Reading nanobody mutants against a CBS-domain protein

The target is a putative transcriptional regulator with C-terminal CBS domains, from Desulfallaceae: MKNPYEKKVQDIMIPMYDYPTVSAKATLKDAVQVLMNAYNPQKNKPRTGRQCVFVVENNEMVGIFGINELLAAIEPHHVKGTIFGGTKGYNVWAMPVFWEGLFTERCAEVTNKQVIEYMRPIESYVDIKDTLLKAAYFMIQNNIDDVAVKDKGRIVGMIRRADLFKEITRLMISDVQMPNTADPNTMPYMGNLAVDTKSM

The starting nanobody, numbered sequentially along its chain, is: QVQLVESGGGLVQAGGSLRLSCAASGSISNIFAMGWYRQAPGKQRELVATIFNDGYTLYADSVKGRFTISRDNAKNTVYLQMNSLKPEDTAVYYCRHRLEDGAFFNSYWGQGTQVTVSS

This is the structural model for those sequences.
């Protein structure tokens, strides 16, 4: 049985129009500037409970870039499986001096690289008309924290675990008391895409 | 510098129609998207409708079927046709343009236009 009061993906997603964005032409430095603005806890916290930006190319969202992607971008060269002298016995990573200054050096090395080289590409989708439980199922089955939202073949936004959690909190805690039905026009507002991110 | 000027607001009876316009002045290129927000007294500003450069549109559920967003790219103008107006549509309506400028997407906002729907 369909619950007429249950919100859908379109009701809680962050639309591309409202989300922090950078061009696919952007460098990592450019993307970090946008991330810094989205990181302001006093002004933007409710809308951007997640610390990422959308990467847009030719009017289409092609990826996301956030703190996780930035940290992966500055990973030291040859951290994985370093082989010394044709044997696996050499471990330069065990030397404290190896780590010194490397954070600064890696940041400098990637500053002007293109964001598209380090972004997370969009690979999973739900439909804008899908139910919230289907989106949650997708996140769990694919072990991901967010899912792109598609409408008519076009990526139009993103729904995140934080968005689902906010709605769960509303249903379990904030809306436990039944609304007074004396005013049929005051059913809980569920369609404001720009407003409901403030609680996280 | 871009300036947005909204027009077409006013007082209308329930069931009536209004057409909002938002014209951009100045040199504009690389429009990414244009849209309308509204803010009712005591409520937070909400997205009403968006139109992207490729013509894709997205509407809030509360206005689907009643409101139509459109644009005239030659005039850098976005329109909102509002039909079957209800008292709950009473709000200040703001237009917003997002423009791609190199690596960034800048937002420009209008001053707002009042729409009042009387019963």
């Amino acid at each position: 049985m369909k619950n007429p009061y249950e919100k859908k993906v379109q009701d809680i997603m962050i639309p591309m129009y409202d989300y922090p964005t950078v061009s696919a032409k952007a460098t990592l430095k450019d993307a970090v500037q946008v991330l810094m603005n989205a990181y302001n806890p006093q002004k933007n916290k409710p809308r951007t409970g997640r610390q990422c930006v959308f990467v847009v190319e030719n009017n289409e969202m092609v990826g996301i870039f956030g703190i996780n992607e930035l940290l992966a971008a500055i990973e030291p060269h040859h951290v994985k499986g370093t082989i010394f002298g044709g044997t696996k016995g050499y471990n330069v990573w065990a030397m404290p001096v190896f780590w010194e200054g490397l954070f600064t050096e890696r940041c400098a090395e990637v500053t002007n690289k293109q964001v598209i080289e380090y972004m997370r590409p969009i690979e999973s989708y739900v439909d804008i008309k899908d139910t919230l439980l289907k989106a949650a199922y997708f996140m769990i089955q694919n072990n991901i924290d967010d899912v792109a939202v598609k409408d008519k073949g076009r990526i139009v936004g993103m729904i995140r675990r934080a968005d689902l959690f906010k709605e769960i909190t509303r249903l379990m805690i904030s809306d436990v008391q039944m609304p007074n039905t004396a005013d049929p026009n005051t059913m809980p507002y569920m369609g404001n895409l720009a407003v409901d991110t403030k609680s996280m | 510098q871009v300036q947005l000027v909204e027009s077409g607001g006013g007082l209308v009876q329930a069931g009536g129609s209004l057409r909002l316009s938002c014209a951009a002045s100045g040199s504009i290129s690389n429009i990414f998207a244009m849209g309308w927000y509204r803010q009712a007294p005591g409520k937070q500003r909400e997205l009403v409708a968006t139109i992207f450069n490729d013509g894709y549109t997205l509407y809030a559920d509360s206005v689907k079927g009643r409101f139509t967003i459109s644009r005239d790219n030659a005039k850098n103008t976005v329109y909102l046709q509002m039909n079957s107006l209800k008292p709950e549509d009473t709000a200040v309506y703001y237009c917003r343009h997002r423009l791609e400028d190199g690596a960034f997407f800048n937002s420009y906002w209008g001053q707002g236009t009042q729409v009042t729907v009387s019963s």

All structures and binding effects here are model predictions, and experiments might show something different.

What happens with A to V at position 103, in the binder's CDR3? The alanine makes a backbone-to-backbone hydrogen bond with target S23 and rests against A26 and D30.

Prediction: The substitution is computed to be favorable, and this mutant becomes the working design. Valine keeps those contacts and also packs against target S23 and K25. Its branched side chain probably covers more surface without disturbing the backbone pairing.

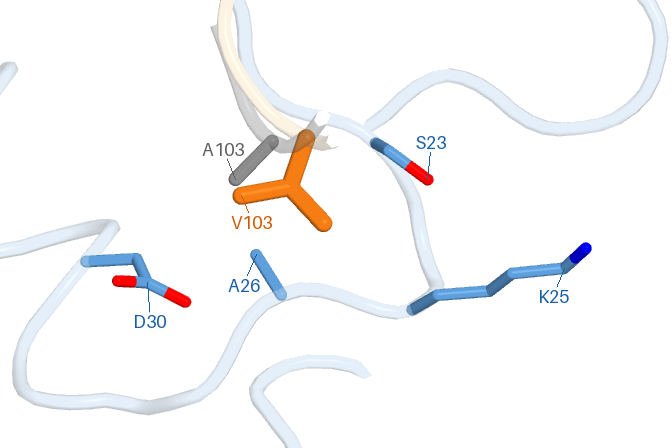
A to V at position 103 beside target S23, K25, A26 and D30, with the old side chain gray, the new one orange and target residues blue. Each close-up shows one of several predicted models, with close polar atoms joined by dashes; the discussion ignores those that don't recur across predictions.

How does the binder respond to T to M at position 50 together with D to Y at position 54, both in CDR2? T50 lies against target Y17, and D54 forms a salt bridge with target R154.

Prediction: Predicted affinity falls, so the working design stays. M50 reaches target P15 as well as Y17, and Y54 touches N59 and R154. However, the salt bridge is gone, and binder F52 and Y56 lose touch with R154. The added packing may not repay those losses.

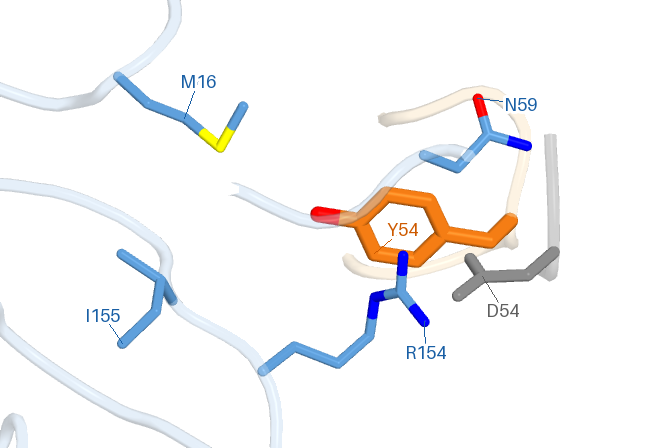
D to Y at position 54, with target M16, N59, R154 and I155.

What about G to W at position 35 in CDR1, with F to R at position 104 in CDR3? The glycine's backbone hydrogen-bonds to target Y17, while F104 sits on the target helix at D30 and V34.

Prediction: The pair is predicted to be very harmful and is dropped. The model finds no reliable bound arrangement, leaving no contacts to interpret. Crowding by tryptophan or loss of the phenyl ring could each be responsible.

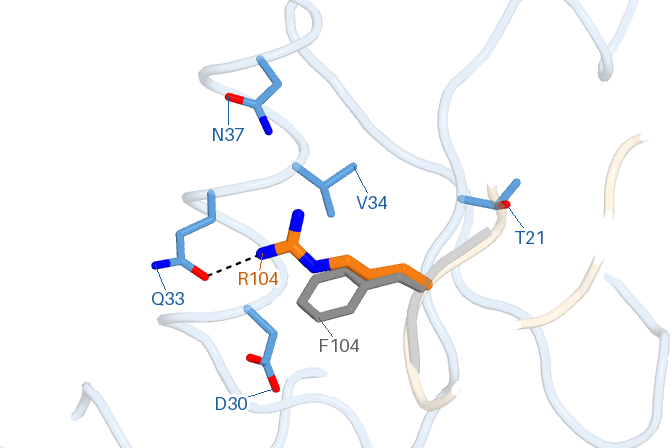
F to R at position 104, with target T21, D30, Q33, V34 and N37.

What does G to S at position 35 do by itself, at that same backbone contact with target Y17?

Prediction: Predicted binding is weaker, and glycine stays. Serine makes no consistent contact with the target, and binder R96 loses its packing and a backbone hydrogen bond with Y17. Even a small side chain seems to disturb the seating of this tyrosine.

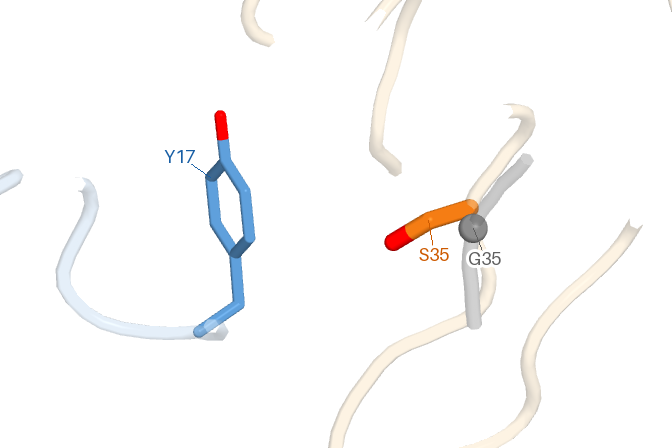
G to S at position 35, with target Y17.

How does CDR1 take F to I at position 32 plus A to L at position 33? F32 only grazes target M16, V56 and N59, and A33 lies against Y17.

Prediction: This mutant is computed to be unfavorable and is set aside. I32 just brushes target N59, and L33 still meets Y17, but the binder shifts. Its F52 and R98 gain contacts with Y17, while G35 and Y37 lose theirs. The reshaped site apparently fits less well, though either substitution could be the cause.

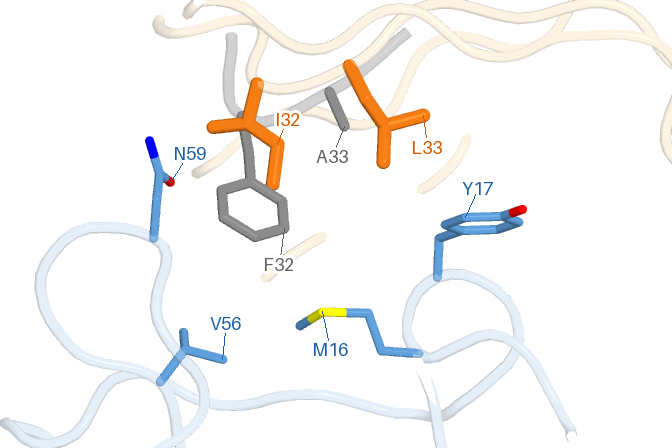
F to I at position 32 and A to L at position 33, with target M16, Y17, V56 and N59.

What follows from D to A at position 54 alone, where the aspartate pairs with target R154?

Prediction: Predicted binding is reduced, so aspartate remains. Alanine hardly reaches R154, the binder moves, and its F52 and Y56 lose packing on target R154 and D151, respectively. The salt bridge likely helps hold the neighboring aromatic rings in place.

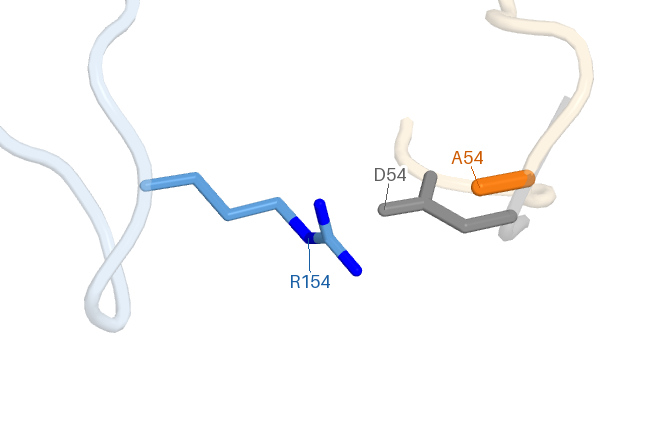
D to A at position 54, with target R154.

What is the effect of T to E at position 50, where threonine packs against target Y17?

Prediction: Predicted affinity falls sharply, and the substitution is discarded. Glutamate makes only faint contact with Y17, and the backbone hydrogen bonds from binder G35 and R96 to that residue disappear. A longer side chain probably fits poorly here, and burying a charge would add to the cost.

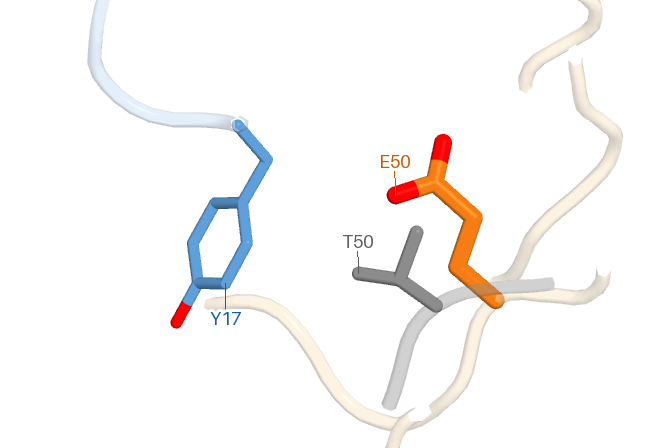
T to E at position 50, with target Y17.

Where does G to L at position 35 lead when joined by Y to F at position 56 in CDR2? G35 hydrogen-bonds to target Y17. Y56 hydrogen-bonds to target D151 and packs against D151, R154 and V156.

Prediction: The combination is predicted to be harmful, leaving the working design as it is. L35 touches Y17, but the binder shifts and its Y37 and R96 lose contacts there. F56, lacking a hydroxyl, loses the D151 bond and keeps only R154. Both changes plausibly contribute.

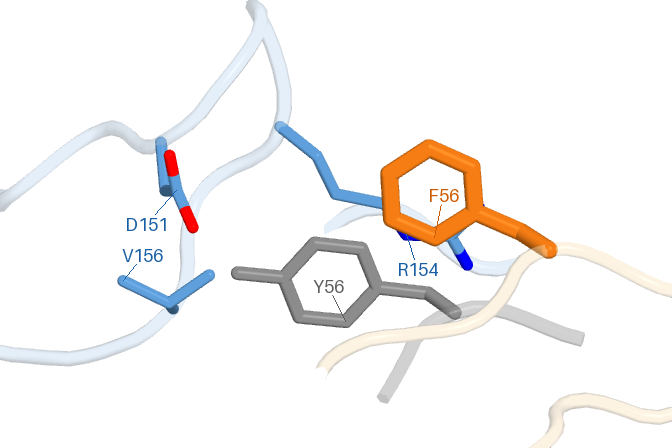
Y to F at position 56, with target D151, R154 and V156.

What comes of F to W at position 52 and L to F at position 58, both in CDR2? At this stage F52 leans on target R154, and L58 on target M13.

Prediction: Predicted binding is stronger, and both substitutions enter the working design. W52 lies against target M16 and Y17, while F58 keeps M13 and adds I128. Larger rings probably cover these nonpolar surfaces more fully, although their separate shares are unknown.

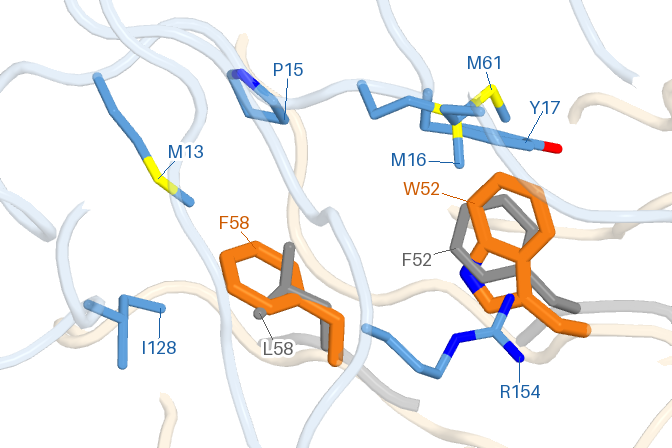
F to W at position 52 and L to F at position 58, with target M13, P15, M16, Y17, M61, I128 and R154.

How does F to L at position 105 in CDR3 fare? The phenylalanine rests on target strand residues T21, V22, S23 and V56.

Prediction: Predicted binding is greatly reduced, and phenylalanine is retained. Leucine touches only T21, and binder W52 loses contact with target Y17. Hydrophobicity alone seems insufficient here, since a broad, flat ring spans strand surface that leucine leaves uncovered.

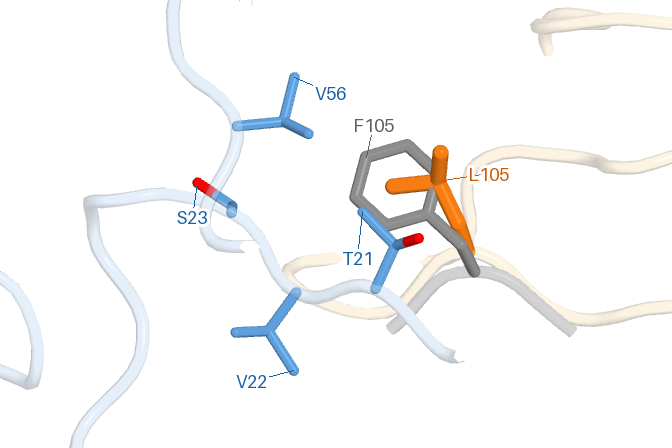
F to L at position 105, with target T21, V22, S23 and V56.

What if F to Y at position 58 accompanies V to H at position 103? F58 touches target M13 and I128. V103 pairs with the backbone of target S23 and packs on S23, K25, A26 and D30.

Prediction: Predicted affinity falls, and neither is kept. Y58 has the same partners as before, and H103 retains all but D30. Such small contact changes explain little, though more polar side chains may suit these spots less well.

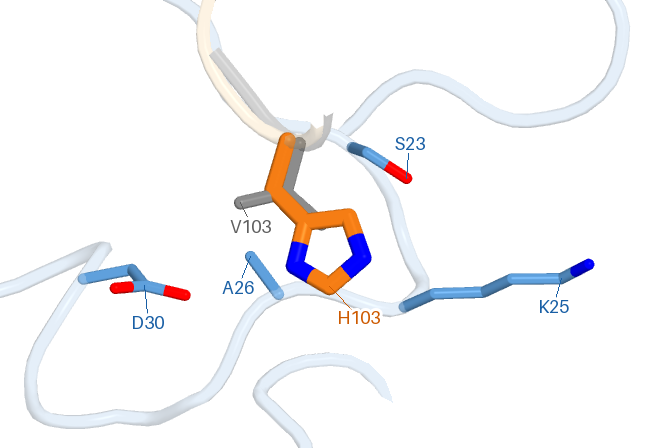
V to H at position 103, with target S23, K25, A26 and D30.

What results from G to E at position 35 with F to N at position 58? The glycine bonds to target Y17 through its backbone, and the phenylalanine covers target M13 and I128.

Prediction: The mutant is computed to be strongly unfavorable and goes no further. No dependable binding pose emerges. A charge crowded near Y17 and a small polar group on a nonpolar patch are both plausible causes.

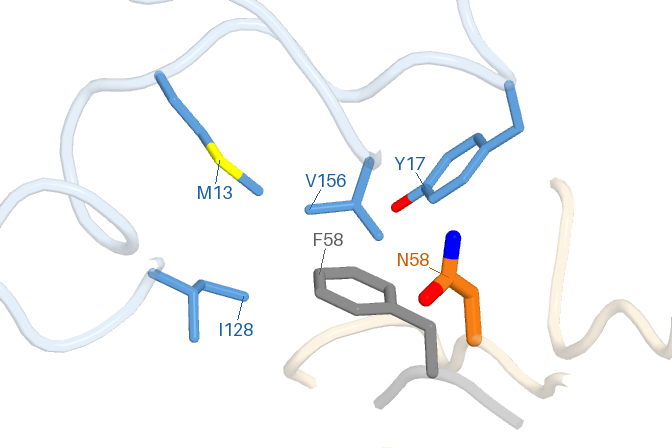
F to N at position 58, with target M13, Y17, I128 and V156.

How do A to I at position 33 in CDR1 and S to D at position 107 in CDR3 work together? A33 packs against target Y17, whereas S107 has no lasting target contact.

Prediction: The pair is predicted to be helpful and joins the working design. I33 packs on target M16 and Y17 and makes a backbone hydrogen bond to Y17, while D107 only skims that tyrosine. Binder R98 gains hydrogen bonds with Y17 as G35 loses its own. The contacts suggest a better fit around isoleucine, but neither substitution is tested alone.

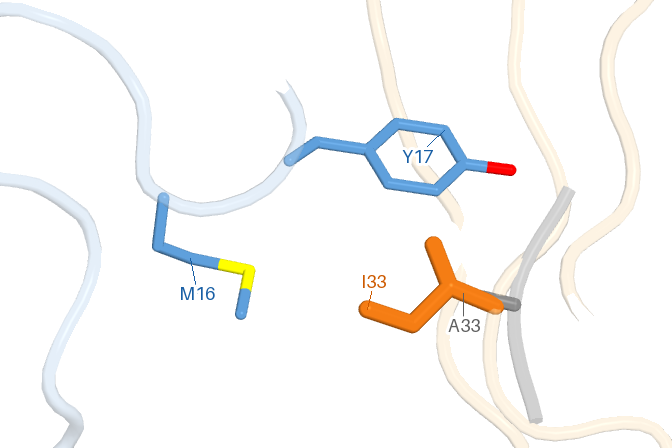
A to I at position 33, with target M16 and Y17.

What changes with N to S at position 53 in CDR2 and V to P at position 103? N53 hydrogen-bonds to target N59, and V103 holds the S23 backbone while touching target S23, K25, A26 and D30.

Prediction: Predicted binding is essentially unchanged, so the working design is not replaced. S53 still bonds to N59. P103 keeps the backbone bond, presumably through its carbonyl since proline has no amide hydrogen, and packs only on A26 and D30. Preserving both hydrogen bonds may explain the tolerance.

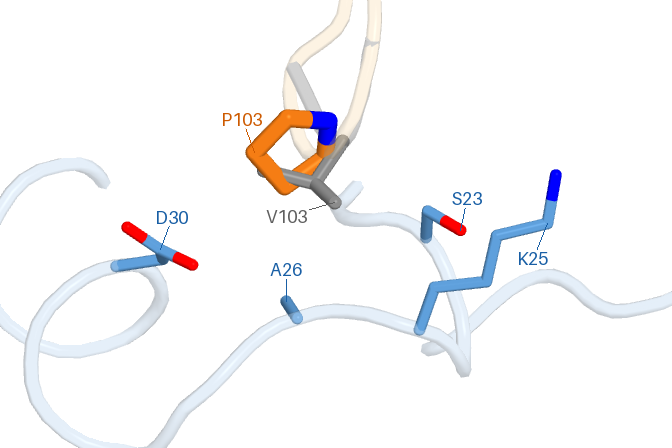
V to P at position 103, with target S23, K25, A26 and D30.

What does T to L at position 50 bring to the threonine's contact with target Y17?

Prediction: Predicted binding is much weaker, and threonine stays. Leucine still touches Y17, but binder I33 loses its hydrogen bond to it, W52 leaves target M61, and R98 loses its bond to target T21. Methionine and glutamate also appear in poorer mutants, so limited room is a likelier explanation than polarity alone.

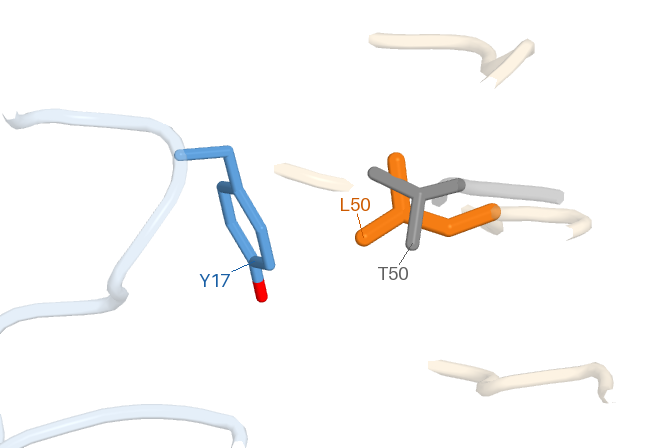
T to L at position 50, with target Y17.

The best design overall carries I33, W52, F58, V103 and D107. Its predicted binding is much stronger than the starting nanobody's, and its interface is modelled with confidence: QVQLVESGGGLVQAGGSLRLSCAASGSISNIFIMGWYRQAPGKQRELVATIWNDGYTFYADSVKGRFTISRDNAKNTVYLQMNSLKPEDTAVYYCRHRLEDGVFFNDYWGQGTQVTVSS

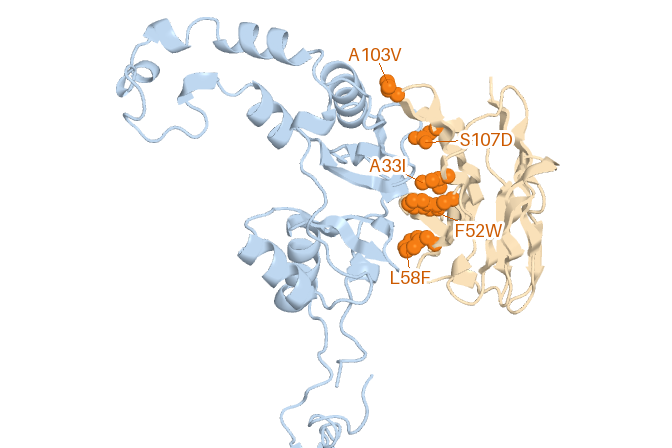
The final complex, with the target pale blue, the binder pale orange and side chains that differ from the start as orange spheres.

The predictions favor a binder that closely surrounds target Y17, using I33, Y37, L47, T50, R96 and R98 for packing and hydrogen bonds. Space there appears tight, so they favor glycine at 35 and compact threonine at 50.

In CDR2, the favored design sets large aromatics at 52 and 58 against the target's methionines and I128, an acid at 54 against R154, and a tyrosine hydroxyl at 56 against D151. In CDR3, it places a compact nonpolar residue at 103, paired with the target's S23 backbone, and phenylalanines at 104 and 105 over the helix and strands, with the clearer evidence for 105. The predictions argue against any side chain at 35, longer or charged ones at 50, losing the charge at 54, and trading the ring at 105 for leucine.